# Editing a minibinder against a YtkA-like domain

The target is the YtkA-like domain-containing protein from *Kurthia zopfii*.

Target sequence: MMKKWAILLFLVATILAGCTDKGEKVQAEPSTMIEVKVDYLVDEKQPFKKELPLSVHVTQGKEDVDDATSVKFEIWNSGEREQGKQYDAKLKGKGVYEAAVPIAKEGVYYVYAHTEARGLHVMPKKQFIIGNPDLKKVKKE

Starting binder sequence: SEEERERRRAIRELREALEEFLKNAEKYGKDAEEIAETFKKLIEKAEKGDNKALFNAIYLMRVIKNIPPEDVAQHAKILKGKL

In silico complex, binder last:
């Protein structure tokens, strides 16, 4: 896995590290070779409340992406993926997309941030620990 | 150029991943044909210089390698819509 991925990371890193405008660059190739990143802004450990605030920062290089076609949070309690729900996120500005999602009980939850932006599909997953569940009984997902 | 060499290497890796997917296609049941077709078409577009298709193909490869087979089909369906 990681070995083959390392080659693709070098391609992205080469493009991102491109100080090509300072060197002998023949033609400019900014942005077209830069992936879209989606980073969670909310910590894994959360108190048990009626709602979980979900937030992501969508970027491409150093640019905040305010024009994502769609950002949706799919959230489920561990072991209950079929009971999971999707919630549309709203742009708050500067590439930040948010939703408050209802939470009925303590537990370990998983979230996919379904993001469609700039013709790219990116869908990072994050675990959330809500309240004080028994972590030994949780399905790893 | 260096970028061109890295692009060709990435496409070769994607083609190898498609071959590996096909060898293990039974894990994906009914979805195997759609995933393979989508992956193949993304790679073909990447070979023609479509950088969005290149990154989408790379993402599909990451998905195939890292998430359960039952979840892979939803990614492929979304990516098929971008062809």
């Amino acid at each position: 896995m990681m070995k083959k991925w390392a080659i693709l990371l070098f391609l992205v890193a080469t493009i991102l590290a491109g100080c090509t405008d300072k060197g002998e660059k023949v033609q400019a190739e900014p942005s077209t070779m830069i992936e879209v990143k989606v980073d969670y802004l909310v910590d894994e450990k959360q108190p048990f409340k009626k709602e979980l605030p979900l937030s992501v920062h969508v970027t491409q290089g150093k640019e905040d992406v305010d024009d994502a076609t769609s950002v949706k949070f799919e959230i489920w309690n561990s072991g209950e993926r079929e009971q999971g729900k999707q919630y549309d996120a709203k742009l708050k500005g500067k590439g930040v997309y948010e939703a408050a999602v209802p939470i009925a009980k303590e537990g370990v939850y998983y979230v996919y941030a379904h993001t469609e932006a700039r013709g790219l599909h990116v869908m990072p997953k994050k675990q959330f620990i809500i309240g004080n569940p028994d972590l030994k009984k949780v399905k790893k997902e | 150029s260096e970028e061109e060499r890295e692009r060709r290497r990435a496409i070769r890796e994607l083609r190898e991943a498609l071959e590996e997917f096909l060898k293990n296609a039974e894990k994906y049941g009914k979805d195997a044909e759609e995933i393979a077709e989508t992956f193949k078409k993304l790679i073909e577009k990447a070979e023609k210089g479509d950088n969005k298709a290149l990154f989408n193909a790379i993402y599909l490869m990451r998905v195939i390698k890292n998430i359960p087979p039952e979840d892979v089909a939803q990614h492929a369906k979304i990516l098929k819509g971008k062809l």

Every structure and binding outcome described here is computed rather than measured.

## 1. N56Y

How does the N56Y variant fare against the target compared with the starting binder?

It is predicted to fare far worse. Binder N56, on helix 3, hydrogen-bonds to the target backbone at G119 and H121 and rests against L120. With tyrosine, the binder has no reliable placement, probably because the bulky ring cannot reproduce the small amide's close fit. The starting binder remains the parent sequence, on which edits are made.

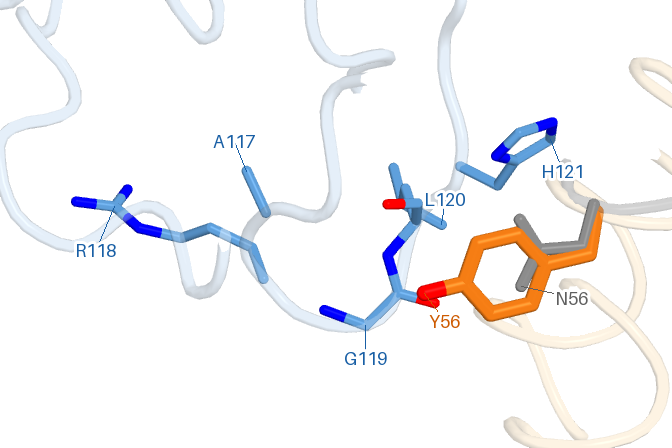
N56Y overlaid on the parent sequence's pose, with the old side chain gray, the new one orange and target residues A117 to H121 blue. The close-ups each come from a single predicted structure, whose polar contacts are dashed; the text counts only contacts that most of the models share.

## 2. R62I

What impact does R62I have on binding strength?

Predicted binding strength drops sharply. Binder R62, on helix 3, forms a salt bridge with target E35. Isoleucine is short and uncharged, and the loss of that pairing may be why no convincing complex emerges.

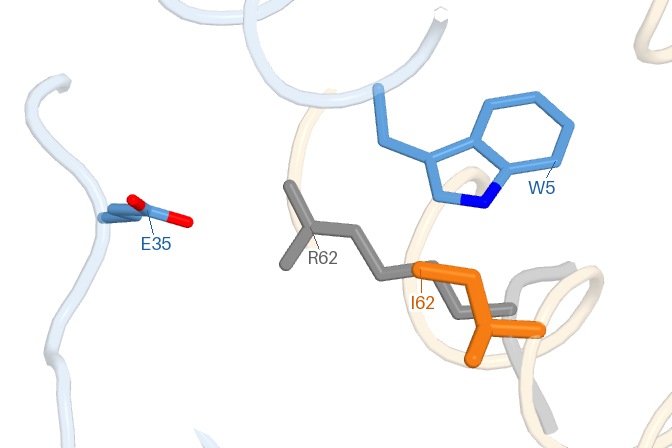
R62I with target W5 and E35.

## 3. E6R

Is the binder improved by E6R?

It appears not; predicted binding worsens. The edit reverses a charge on helix 1, but neither glutamate nor arginine touches the target consistently, so the contacts leave the decline unexplained.

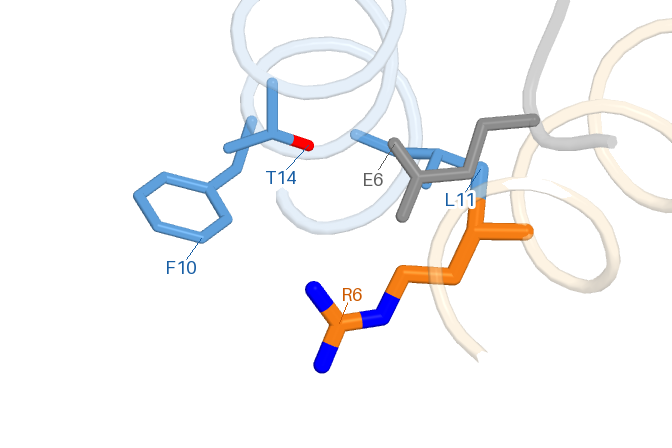
E6R with target F10, L11 and T14.

## 4. R62S

How would you characterise the impact of R62S on the bound state?

The modelled bound state is destabilised. Serine is polar but lacks the charge and reach that binder R62 offers target E35, and the binder's placement becomes uncertain. The setback is smaller than with isoleucine, though both suggest that the salt bridge matters.

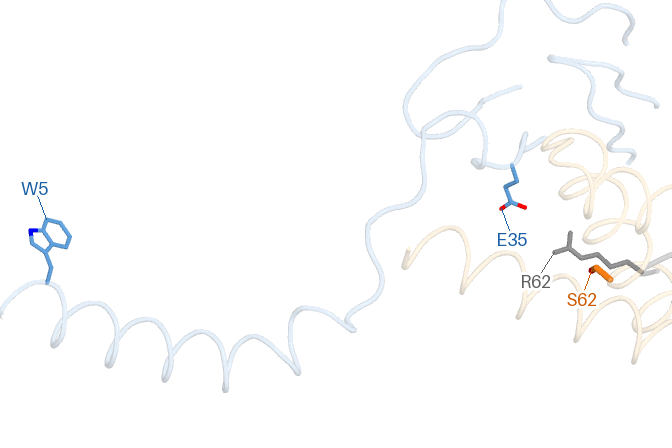
R62S with target W5 and E35.

## 5. R62V+Q74Y

Does the R62V+Q74Y variant outperform the parent sequence at binding?

No, it is predicted to underperform by a wide margin. Valine removes the charge facing target E35, while tyrosine replaces a helix 4 glutamine that only grazes target E74, R81, H114 and M123. No dependable bound arrangement results. The earlier trials make R62V a likely cause, but the share due to Q74Y is unknown.

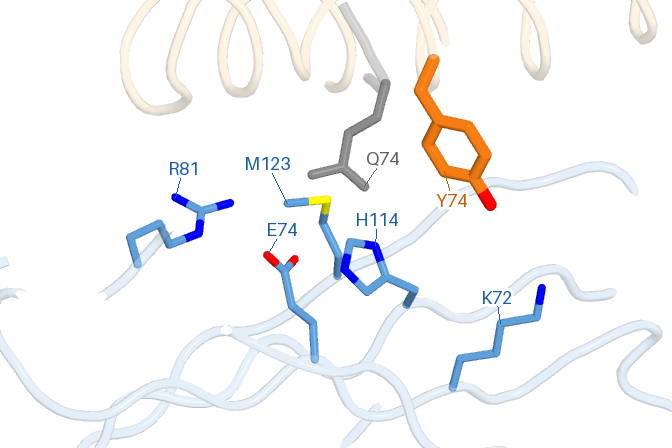
Q74Y with target K72, E74, R81, H114 and M123.

## 6. E13I

How does the E13I variant fare beside the parent sequence?

It fares worse in the prediction. Binder E13, on helix 1, lies against target L8. Isoleucine might seem a natural partner for leucine, yet the variant has no well-defined binding position. The old contact does not explain why.

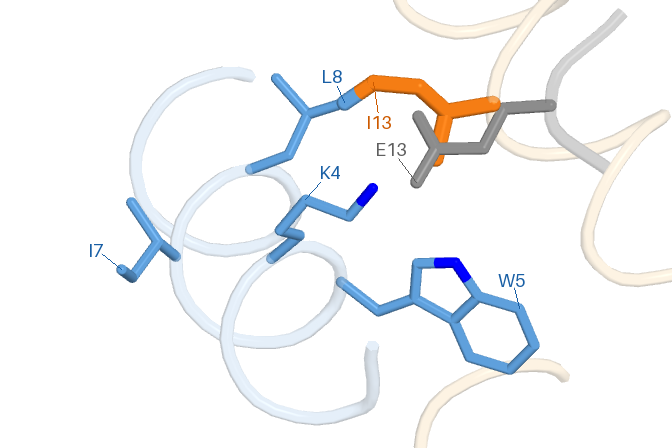
E13I with target K4, W5, I7 and L8.

## 7. E16Y

What does E16Y do to binding strength?

Computed binding strength is essentially unaffected. Neither side chain at this helix 1 position engages the target steadily. The binder shifts and its Y59 stops leaning on target M123, at no evident cost. The edit is not kept.

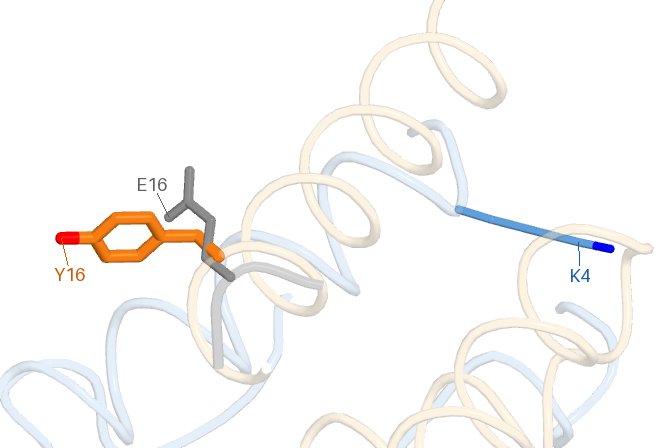
E16Y with target K4.

## 8. I67E

Does I67E improve the binder?

It appears so, and the predicted gain is large. Binder I67, in the loop between helices 3 and 4, only brushes target Y112. Glutamate lies against that tyrosine, hydrogen-bonds to it and forms a salt bridge with target K125. A carboxylate plausibly suits this patch because the target offers both a hydroxyl and a positive charge.

The binder also shifts. Its D71 settles against target Y112 and its H75 against target H121, while its Y59 and L79 leave H121 and its K82 leaves target G119. This variant becomes the parent sequence.

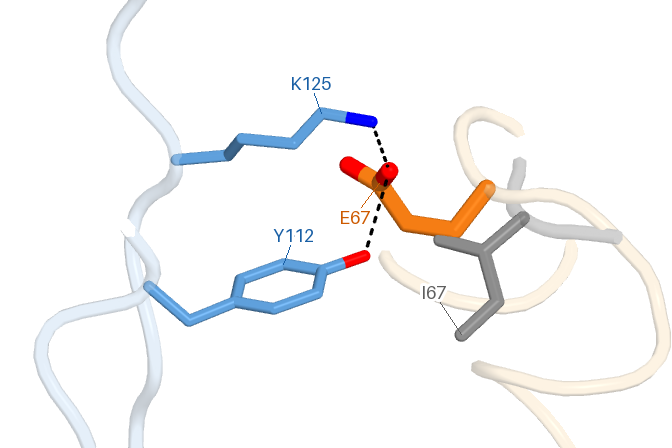
I67E with target Y112 and K125.

## 9. E67N

How does E67N affect the bound state?

The modelled bound state is strongly destabilised. Asparagine loses the glutamate's hold on target Y112 and merely skims target K125. As the binder moves, its D71 pairs with K125, its Q74 hydrogen-bonds to target E74 and its Y59 returns to target H121, but these do not compensate. Polarity alone seems insufficient without glutamate's charge and length, and E67 stays.

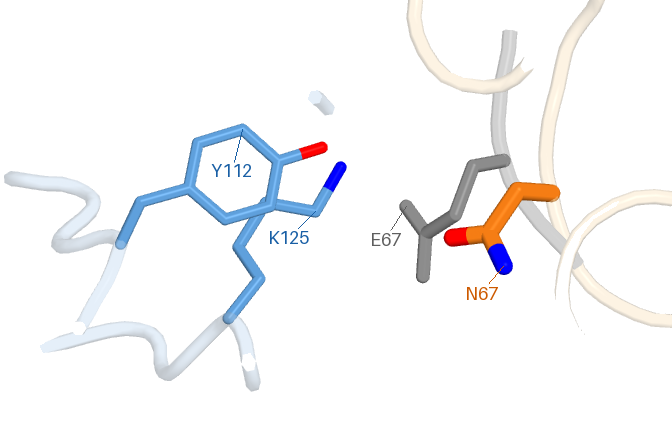
E67N with target Y112 and K125.

## 10. F55Q

Does the F55Q variant bind better than the parent sequence?

No, they are predicted to perform alike. Binder F55, on helix 3, covers target M33, I34, E35 and L120. Glutamine still meets M33 and L120 and adds a hydrogen bond to the M33 backbone, while binder Y59 loses its packing against target M123. The gains and losses may cancel, and the edit is not kept.

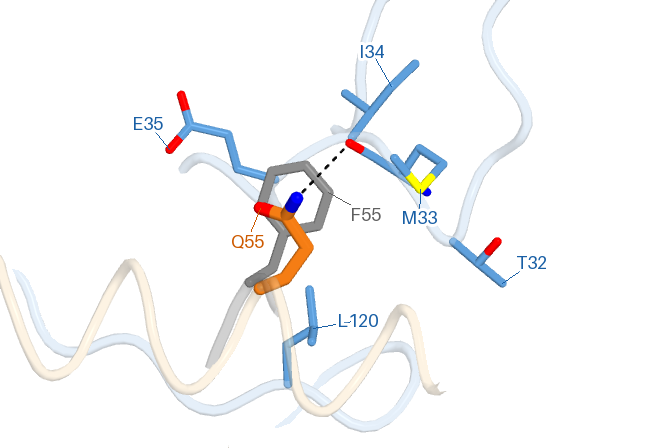
F55Q with target T32, M33, I34, E35 and L120.

## 11. F55L

How does the F55L variant compare with the parent sequence?

It is predicted to fare better. The binder shifts, and leucine keeps the phenylalanine's contacts with target M33, E35 and L120 while giving up I34. As with glutamine, the aromatic ring seems dispensable. A smaller nonpolar side chain may seat more comfortably, though the contacts alone do not explain the gain. F55L joins I67E in the parent sequence.

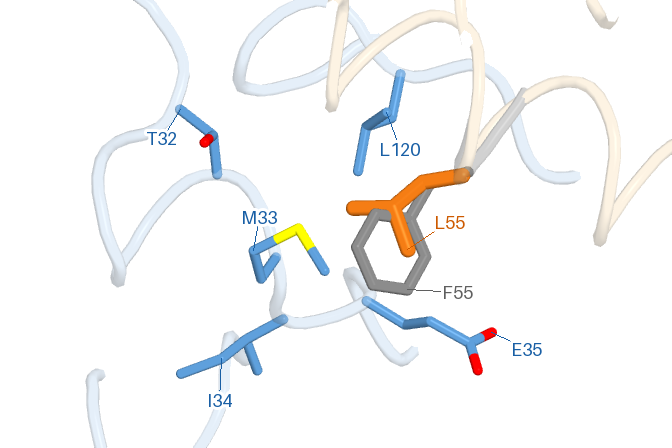
F55L with target T32, M33, I34, E35 and L120.

## 12. E70K+H75Y

What is the impact of E70K+H75Y on binding strength?

Predicted binding strength increases. Both edits lie on helix 4. Binder E70 has no lasting target contact, whereas lysine forms a salt bridge with target E82. Tyrosine preserves the histidine's packing against target H121 and M123 and adds a hydrogen bond to the H121 backbone.

In the shifted complex, binder Y59 trades its backbone hydrogen bond at target M123 for one at V36 and nestles against target E35 and L120. Either edit could account for the gain, and both enter the parent sequence.

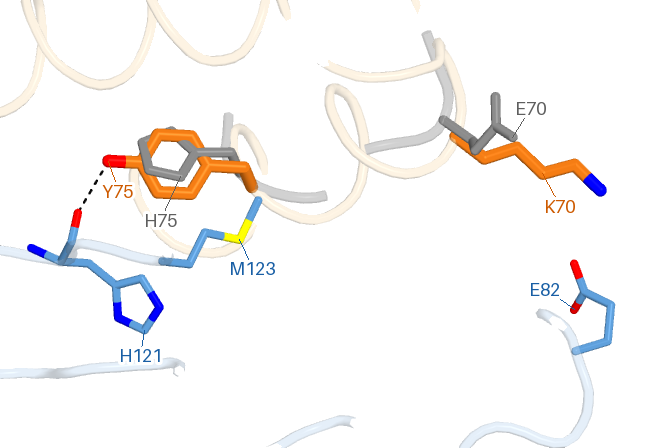
E70K+H75Y with target E82, H121 and M123.

## 13. D71Y

Is the binder improved by D71Y?

It appears not; computed binding worsens. Binder D71, on helix 4, forms a salt bridge with target R81 and both touches and hydrogen-bonds to target Y112. Tyrosine spreads over target Y112, M123 and K125 and bonds to the M123 backbone, but gives up the aspartate's polar links.

The binder moves, bringing its Q74 onto target Y112 and its K70 near the like charge of target K139. Its L55 and Y59 leave target E35, and Y59 loses its bond to target V36. The added packing probably cannot repay these costs, and D71 stays.

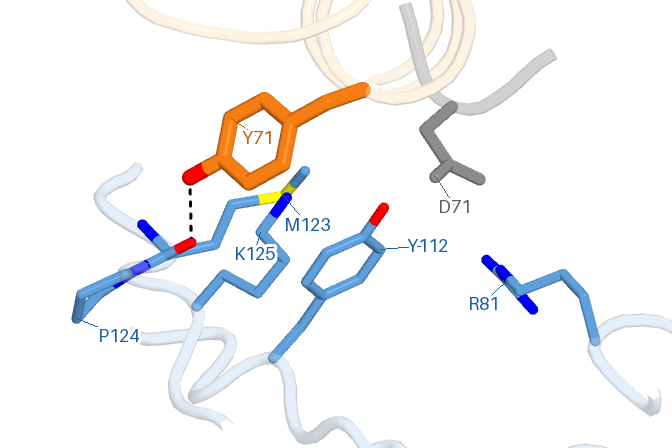
D71Y with target R81, Y112, M123, P124 and K125.

## 14. E3D+V63D

What happens to the bound state with E3D+V63D?

It is predicted to be destabilised. On helix 1, position 3 exchanges a faint touch on target M33 for contact with target I15. On helix 3, V63 sits against target M123, whereas aspartate finds no steady partner. Binder E67 also lets go of target Y112, although binder D71 gains a salt bridge to target K125 and binder K82 a hydrogen bond to the target's G119 backbone. Replacing a nonpolar contact with a charge is a plausible cause, but the edits are not tested separately. Neither is kept.

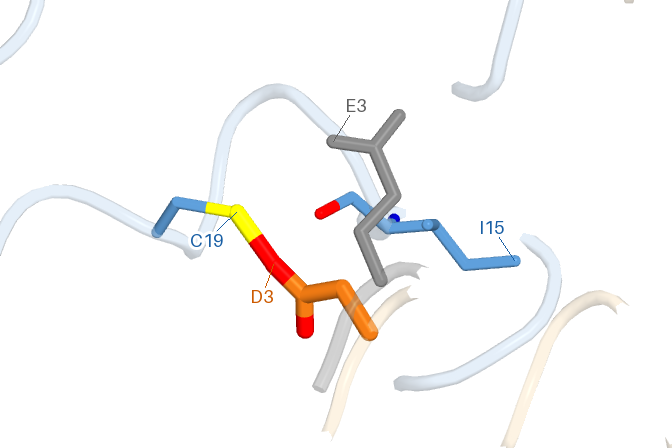
E3D with target I15 and C19, the old binder overlaid on the new pose.

## 15. K82L

Does the K82L variant outperform the parent sequence?

No, their predicted binding is much alike. Binder K82, on helix 4, forms a salt bridge with target E116 and lies along target G119 and L120. Leucine simply rests against E116, which suggests that this salt bridge is replaceable. K82 is retained.

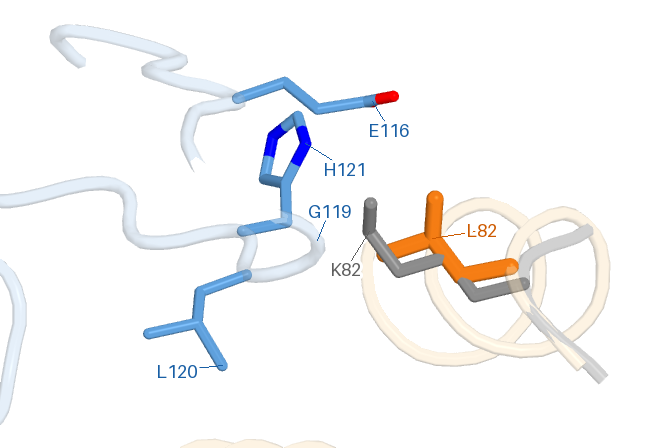
K82L with target E116, G119, L120 and H121, the old binder overlaid on the new pose.

## 16. E3Q

How does the E3Q variant fare relative to the parent sequence?

It is predicted to fare about equally. The binder shifts, but glutamate and glutamine at this helix 1 position both just graze target M33, so the charge seems to matter little. The edit is not carried forward.

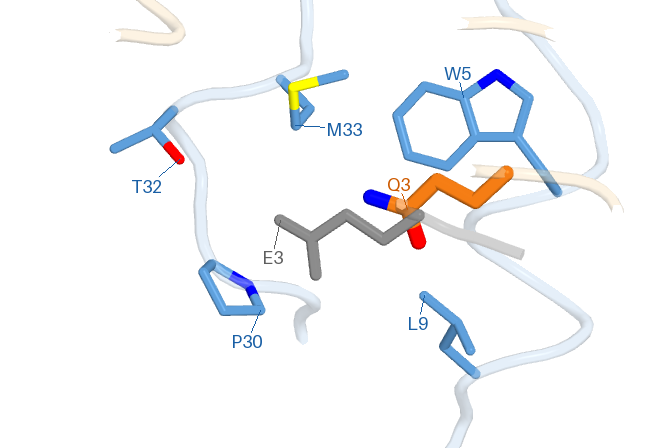
E3Q with target W5, L9, P30, T32 and M33.

## 17. K52V

What effect does K52V have on binding strength?

Expected binding strength is about unchanged. Binder K52, on helix 3, lightly touches target R118, G119 and L120. Valine fits more closely against G119 and L120, and binder K82 gains a hydrogen bond to the G119 backbone. These contacts bring no clear benefit, and the parent sequence stands.

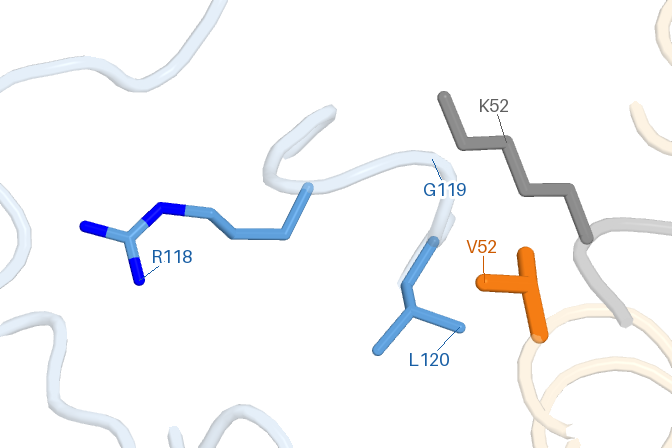
K52V with target R118, G119 and L120.

## The final design and what the target wants

The best design carries F55L+I67E+E70K+H75Y. It is predicted to bind far better than the starting binder, and its interface is modelled with confidence.

Final binder sequence: SEEERERRRAIRELREALEEFLKNAEKYGKDAEEIAETFKKLIEKAEKGDNKALLNAIYLMRVIKNEPPKDVAQYAKILKGKL

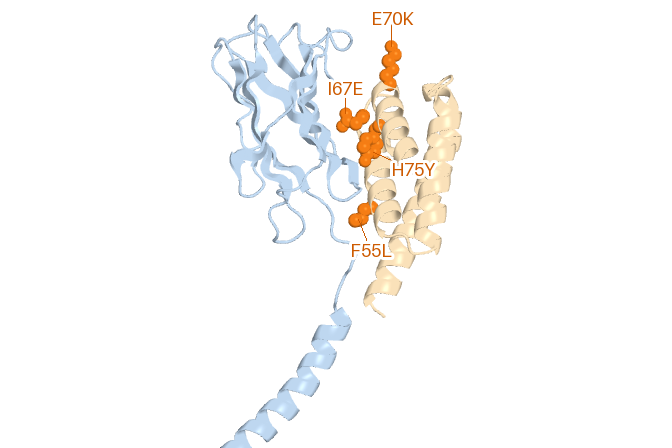
The whole final complex, with the target pale blue, the binder pale orange and side chains that differ from the start as orange spheres.

The predictions favor glutamate at binder position 67, facing target Y112 and K125; isoleucine and asparagine both do far worse. They also favor keeping binder N56 as a small amide against the target backbone at G119 and H121, binder R62 as a long positive side chain for target E35, and binder D71 as an acid for target R81 and Y112.

Around those positions, leucine is preferred at binder position 55, against target M33, E35 and L120. Binder K70 and Y75 are favored as a pair, offering a positive charge to target E82 and a hydrogen-bonding ring to target H121. Binder V63 is probably best left nonpolar beside target M123. Binder Y59 lies against target E35, L120 and V122, though no trial tests it.

The predictions argue against tyrosine at binder positions 56 and 71, short neutral side chains at 62, and the helix 1 edits E6R and E13I. They show little to gain from E3Q, E16Y, K52V or K82L. Overall, they favor well-placed charges and hydrogen bonds around a modest nonpolar patch over added bulk alone.